A minibinder against SsrA-binding protein

The surface that this binder covers on the bacterial SsrA-binding protein is made of a short strand, an extended run of loop and parts of nearby helices. It mixes positively charged side chains with small polar and nonpolar ones. The binder has 88 residues, folded into a sheet and helices. All structures here are computed, and the effects on binding, however reasonable they seem, are forecasts and not measurements.

Target sequence: MTRDPGQKTPIARNRRAFHDFEILEKVEAGLVLQGTEVKSLRAGNVSFNDAHARVRNGEVWLHGLHIAPYACGNSWSQHEPTRPRKLLLRKSEIRKLSAKVDRQGLTLVPLDLYFRRGYAKLTLGVGRGRKKHDKRQALREKQDKLAMAREARRR

Starting binder: MSSNEEVLFYIVLYDAETGKELGDLYSRISESKARRLAEELKKEFGARARIRDDPDEGVKELDAFFPSGVDAKEAIEFIFRVIRELRQ

Computed backbone of the complex, before any changes:
């Protein structure tokens, strides 16, 4: 009998990552969070803008994830919104990721955030930057949004 | 949907001239608060906003179109600050 992984409760998706990268592999990671960060994630106050992960000294660190200050906390109990956060992964997973980054020039990017069994988790993607040709399709999707923006502007 | 019912909003920032996506964020807010946020974005940045359904079920989208030159990180911090103030 396989273990029940628990149902995911979605928080947010890093939509820009799928346009900027071809995602080759995915792995689930935990996050080391402060209590105010958990509260903000439950309120959905998060941005993936500029978020990426790096391997350092046998650990994986997530940089640039913005978790907004919690609305009800006072200023001295608040977390730093974009502080680096350690990801929780198996040692074997870290070794595989490190090899891909070092030898294949791949990038580690967060793809989403969710709660599972009451804990914050993310999907960490191993991605390759898209070339000009591949970005043509992503540009068409942006142009569709621009057309909608120009339509809203005229109204 | 009730304008006071909180829903997950995907908020995406665009350069109005080029259509380039400047950044994005999520927040769980009501539609009435999202409209108030749109007013604050117009006041602070001259930005125009549109609320629409998102392709993801249960998600609303606020598209904000900024004059060229706006720093995305500053705009995101402003948006979160407004949201925090609106909840008080």
């Amino acid at each position: 009998m396989t273990r029940d992984p628990g149902q995911k409760t979605p928080i947010a998706r890093n939509r820009r990552a799928f346009h900027d990268f071809e995602i080759l592999e995915k792995v689930e990671a935990g996050l080391v969070l402060q209590g105010t960060e958990v509260k903000s994630l439950r309120a959905g106050n998060v941005s993936f803008n500029d978020a990426h992960a790096r391997v350092r000294n046998g650990e994986v660190w997530l940089h640039g994830l913005h978790i907004a200050p919690y609305a009800c906390g006072n200023s001295w109990s608040q977390h730093e919104p974009t502080r680096p956060r350690k990801l929780l992964l198996r040692k074997s997973e870290i070794r595989k990721l490190s090899a891909k980054v070092d030898r294949q020039g791949l990038t580690l990017v967060p793809l989403d955030l969710y709660f599972r069994r009451g804990y914050a988790k993310l999907t960490l993607g191993v991605g390759r930057g898209r070339k000009k040709h591949d970005k043509r399709q992503a540009l068409r999707e942006k142009q569709d949004k621009l057309a909608m923006a120009r339509e809203a502007r005229r109204r | 949907m009730s304008s006071n019912e909180e829903v997950l909003f995907y908020i995406v920032l665009y350069d109005a001239e080029t259509g380039k996506e400047l950044g994005d964020l999520y927040s769980r807010i009501s539609e009435s608060k999202a409209r108030r946020l749109a007013e604050e974005l117009k006041k602070e940045f001259g930005a125009r906003a549109r609320i629409r359904d998102d392709p993801d079920e249960g998600v609303k989208e606020l598209d904000a179109f900024f004059p060229s030159g706006v720093d995305a990180k500053e705009a995101i911090e402003f948006i979160f600050r407004v949201i925090r103030e609106l909840r008080q």

Each design is made from the best so far, the incumbent, and compared with it. Changes are always to the binder.

The first design has tryptophan in place of Glu21 and leucine in place of Tyr26. The loop glutamate forms a salt bridge with target Arg16. The tyrosine, on the binder's second strand, packs against target Ala12 and Arg13 and hydrogen-bonds to Arg15 and the Arg13 backbone. Predicted affinity holds level, so the starting binder stays. The tryptophan lies against target Arg16, Asn49 and Lys142, and the leucine against Ala12, Val46 and Phe48. New packing may offset the lost polar bonds.

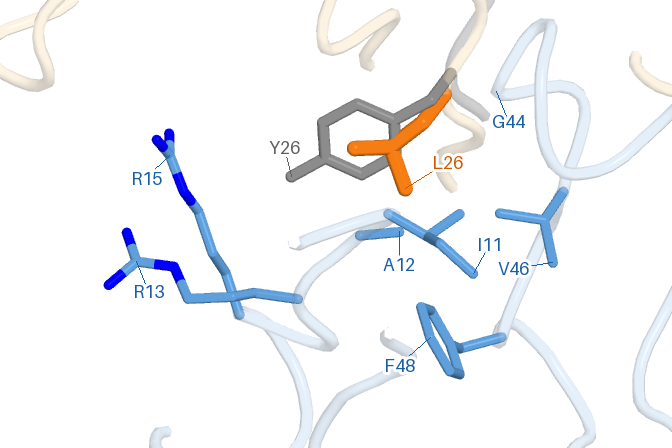
Leucine (new, orange) in place of Tyr26 (old, gray), with target Ala12, Arg13, Arg15, Val46 and Phe48 in blue. These views use one predicted model apiece and draw its polar contacts as dashes; a bond that most other predictions lack is treated as absent in the text.

Next comes phenylalanine in place of Tyr26, removing only the hydroxyl from the ring beside target Arg13 and Arg15. Predicted affinity rises, and this becomes the incumbent. The ring gives up its hydrogen bonds but packs on target Ala12, Arg13, Arg15 and now Phe48. This partly nonpolar site probably suits a ring with no hydroxyl to bury.

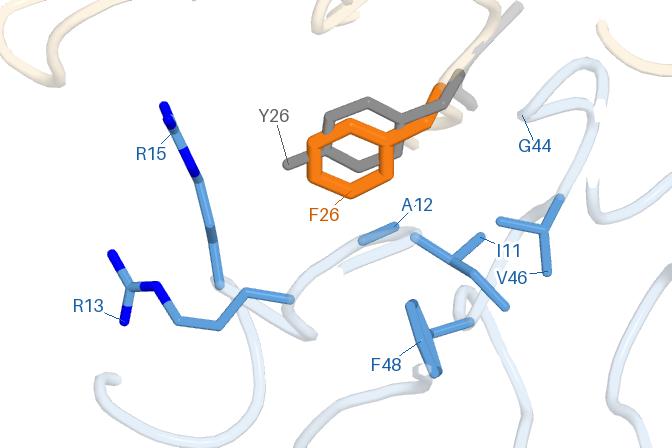
Phenylalanine in place of Tyr26, near target Ala12, Arg13, Arg15 and Phe48.

Asp24, on the same strand, touches target Arg16 and bonds through its backbone to Ser47 and Asn49. With threonine in place of Asp24, predicted affinity falls sharply. No reliable complex emerges, and since threonine usually suits strands, the cause is unclear.

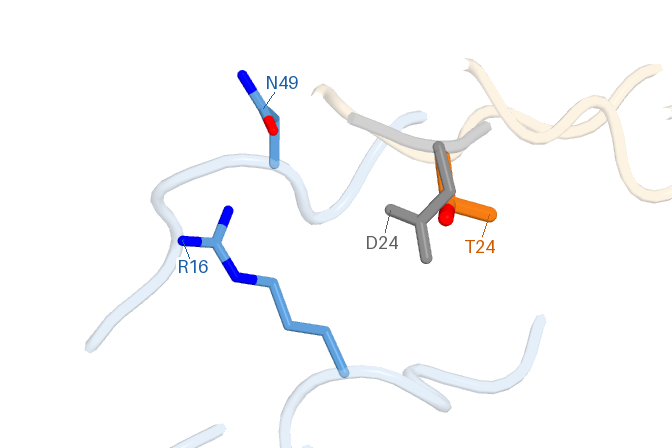
Threonine in place of Asp24, near target Arg16 and Asn49.

Another design has glutamate in place of Ser3, which makes no lasting target contact, and glutamine in place of Glu21, which in the incumbent forms salt bridges with target Arg16 and Lys142. The result is a rise in predicted affinity, and both changes are kept. Glu3 stays clear of the target, and Gln21 only grazes Arg16. These salt bridges appear dispensable, but the contacts do not explain the gain, and neither change can claim it alone.

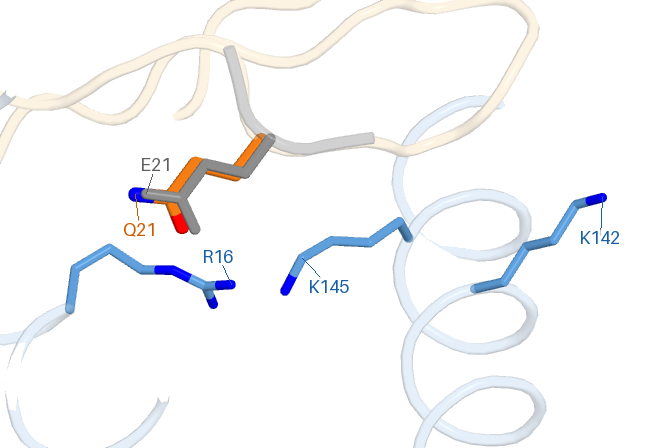
Glutamine in place of Glu21, near target Arg16, Lys142 and Lys145.

Glutamine in place of Glu61 and asparagine in place of Asp63 neutralize two fourth-strand residues that have no steady contact with the target. Predicted affinity rises, and the pair joins the incumbent. Neither amide engages the target either, so any benefit is presumably indirect, perhaps through less repulsion within the binder.

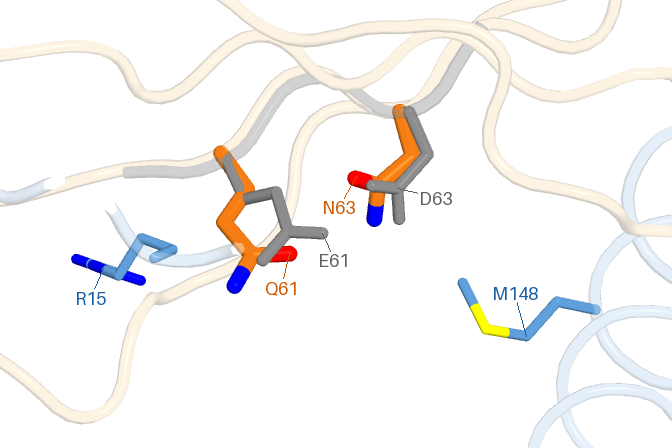
Glutamine and asparagine in place of Glu61 and Asp63, with target Arg15 and Met148.

Glycine in place of Leu22 comes with valine in place of Phe80. The leucine, on the second strand, brushes target Asn49, while the phenylalanine, on the second helix, packs against target Asn45, Val46, His66 and Ala68. Predicted affinity falls steeply, and the binder finds no dependable position. Glycine may loosen the strand, and valine may be too short to stand in for the ring.

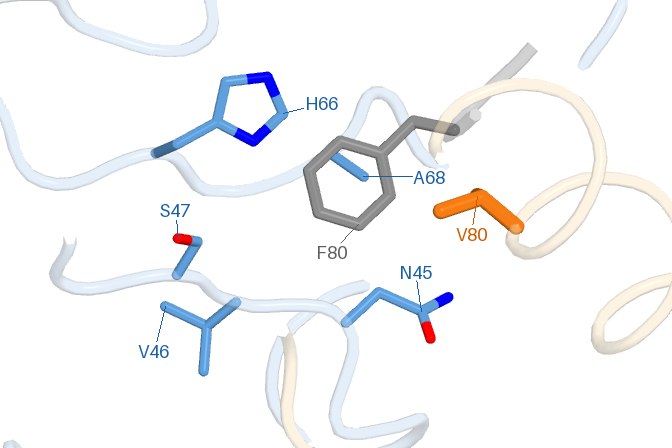
Valine in place of Phe80, near target Asn45, Val46, His66 and Ala68.

In the incumbent, Phe26 rests on target Ala12, Arg13, Val46 and Phe48. Methionine in place of Phe26 brings a large fall in predicted affinity. It keeps the backbone bond to target Val46 and most of the packing, but loses Arg13. A flexible chain may fill this site less well than a flat ring, though the penalty is greater than the contacts suggest.

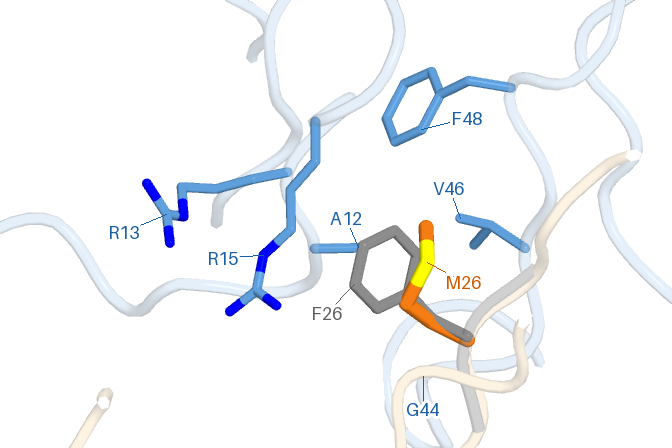
Methionine in place of Phe26, near target Ala12, Arg13, Val46 and Phe48.

Methionine in place of Asp24 alters the residue whose backbone bonds to target Ser47 and Asn49. Here predicted affinity falls. Both bonds survive and the methionine adds packing on target Phe48, so the contacts offer no explanation. Aspartate's charge may be useful near this basic surface.

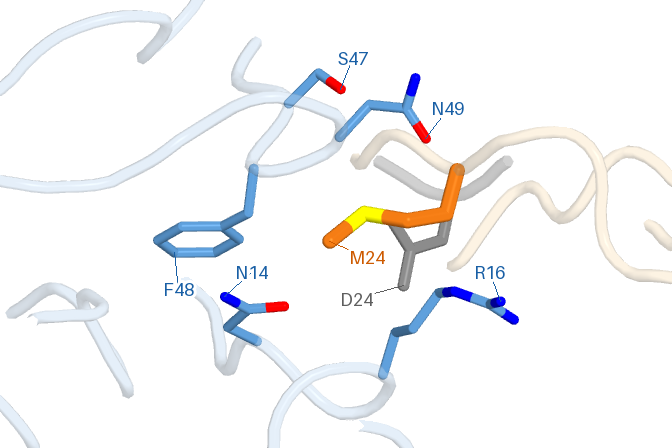
Methionine in place of Asp24, near target Arg16, Ser47, Phe48 and Asn49.

Phe65, on the fourth strand, packs on Ala149 in a target helix. Tryptophan in place of Phe65 leaves predicted affinity essentially unchanged, and is not kept. The larger ring has no steady target contact, suggesting that the original one contributes little.

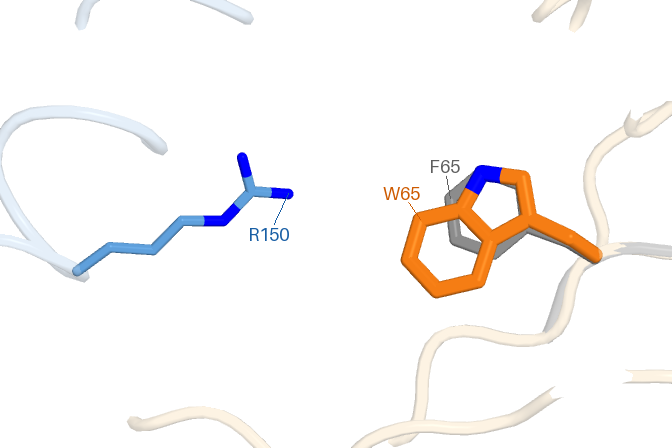
Tryptophan in place of Phe65, with the old binder laid onto the new pose and target Arg150 drawn.

Serine in place of Phe80 removes the ring from target Asn45, Val46, His66 and Ala68. Predicted affinity falls a long way. The serine scarcely reaches Asn45 and Ala68. Despite some new contacts elsewhere, the binder's second strand also loses backbone bonds to target Ala43 and Asn49 and packing on Phe48. The ring therefore seems to help seat the whole interface.

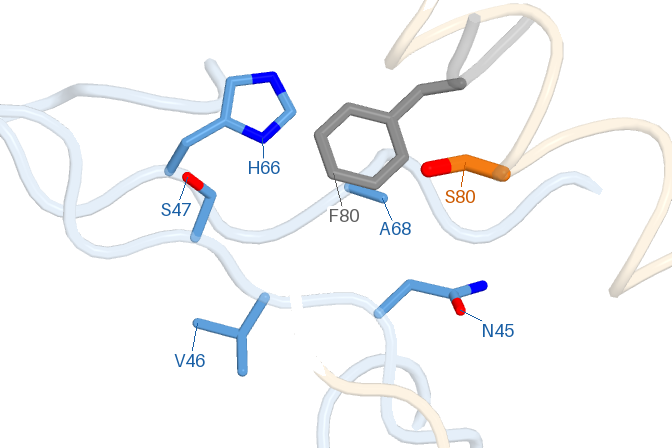
Serine in place of Phe80, near target Asn45, Val46, His66 and Ala68.

A further design has tyrosine in place of Phe65, beside target Ala149, and threonine in place of Phe80, over the patch around target Val46 and His66. The fall in predicted affinity is severe, with no trustworthy bound arrangement. Given the serine result, losing the Phe80 ring is the likelier cause, though the tyrosine is never tested alone.

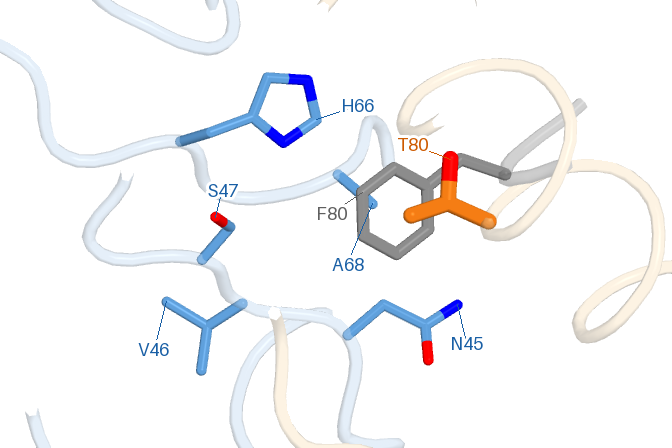
Threonine in place of Phe80, near target Asn45, Val46, His66 and Ala68.

Lysine in place of Arg50 is paired with alanine in place of Arg84. The former arginine, on the third strand, grazes target Ala152, and the latter, on the second helix, packs on target Ala71. Predicted affinity barely moves, so the incumbent stands. The lysine makes no lasting contact and the alanine just reaches Ala71, implying that both sites are peripheral.

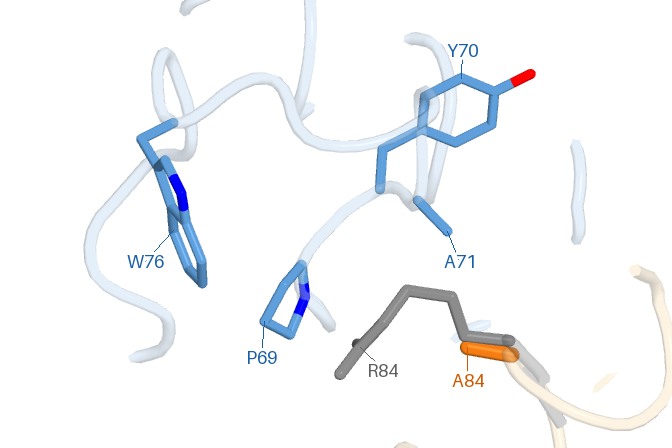
Alanine in place of Arg84, near target Pro69, Tyr70 and Ala71.

Leucine in place of Arg84 puts a nonpolar side chain where the arginine meets target Ala71. Predicted affinity is about the same, and arginine stays. The leucine packs on target Pro69 instead, apparently trading one minor contact for another.

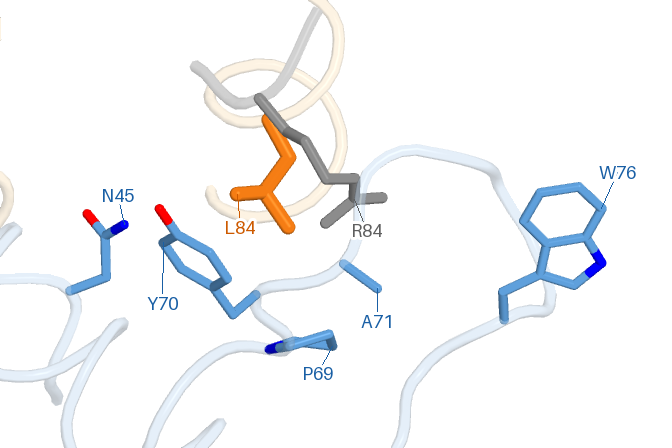
Leucine in place of Arg84, near target Pro69, Tyr70 and Ala71.

Tyr14, on the first strand, lightly touches target Lys145. Methionine in place of Tyr14 makes no appreciable difference to predicted affinity and is set aside. The contact disappears, and was probably too slight to matter.

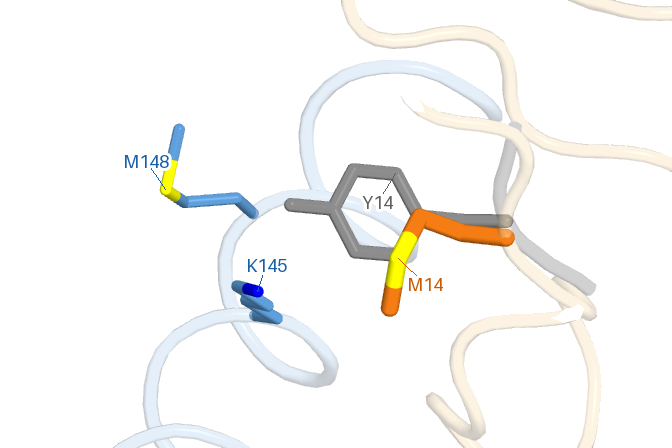
Methionine in place of Tyr14, near target Lys145 and Met148.

Leucine in place of Phe26 and serine in place of Arg28 affect both the ring between target Arg13 and Phe48 and the residue whose backbone pairs with target Ala43. Predicted affinity falls heavily. The binder shifts, the leucine packs only on target Ala12, and the serine loses the bond to Ala43. Leucine was tolerated in the first design, but against tyrosine and with a different partner, so the blame cannot be apportioned.

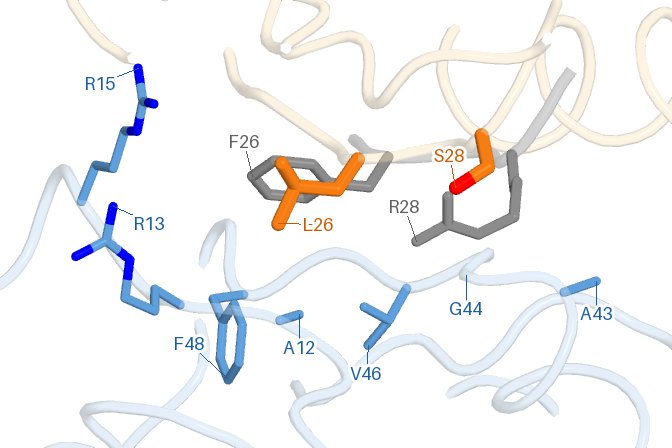
Leucine and serine in place of Phe26 and Arg28, near target Ala12, Arg13, Ala43 and Phe48.

Arg52, on the third strand, has no steady target contact. With glutamine in place of Arg52, predicted affinity stays much as it was, as does the incumbent. The glutamine also makes no lasting contact, consistent with a position outside the interface.

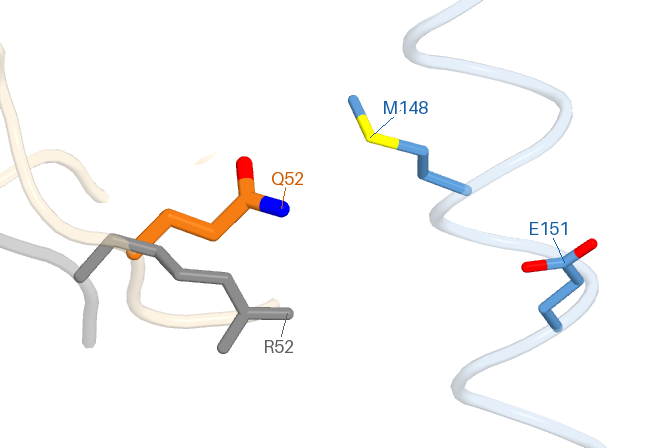
Glutamine in place of Arg52, with target Met148 and Glu151.

Asparagine in place of Asp24, alongside target Ser47 and Asn49, is combined with alanine in place of Phe26, whose ring meets target Ala12, Arg13, Val46 and Phe48. Predicted affinity falls. The asparagine adds a hydrogen bond to target Asn49, while the alanine keeps only its backbone bond to Val46. Binder Tyr10 now packs on and bonds to target Arg13. That may help explain why the loss is milder than with methionine at position 26.

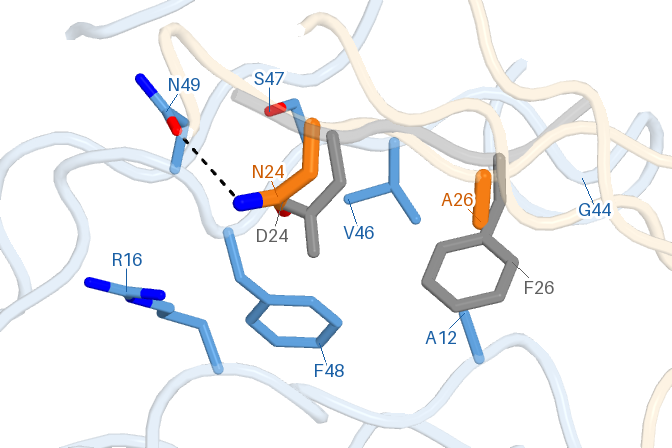
Asparagine and alanine in place of Asp24 and Phe26, near target Ala12, Val46, Phe48 and Asn49.

The best design overall carries Glu3, Gln21, Phe26, Gln61 and Asn63. Its predicted affinity is far above that of the starting binder, and its interface is modelled with confidence.

Final binder: MSENEEVLFYIVLYDAETGKQLGDLFSRISESKARRLAEELKKEFGARARIRDDPDEGVKQLNAFFPSGVDAKEAIEFIFRVIRELRQ

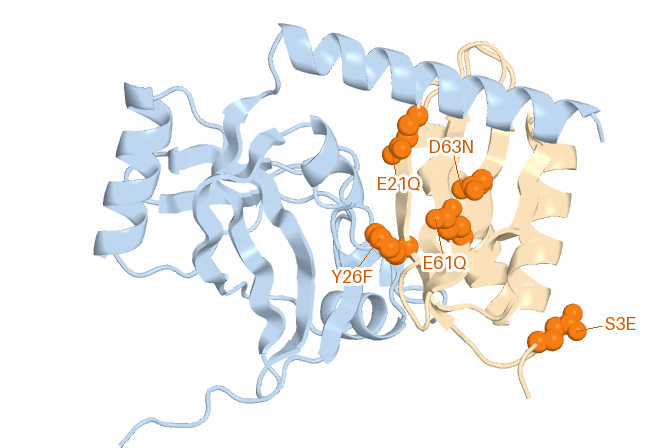
The final complex, with the target pale blue, the binder pale orange and the changed side chains as orange spheres.

For this target, the predictions favor a binder strand, residues 24 to 28, that lays backbone hydrogen bonds along the target from Ala43 to Asn49, supported by two phenylalanines. Phe26 covers target Ala12, Arg13, Val46 and Phe48, while Phe80 covers Asn45, Val46, His66 and Ala68. Aspartate is preferred at binder position 24. Binder Asp54 and Asp56 form salt bridges with the target's Arg15, and Asp56 also with Arg13, though neither is varied. Neutral amides at binder positions 21, 61 and 63 belong to favored combinations, while positions 14, 50, 52, 65 and 84 show some latitude. The changes to avoid are a small side chain at 80, a nonaromatic one in place of Phe26, and threonine or methionine at 24, even when the replacement appears to add a contact.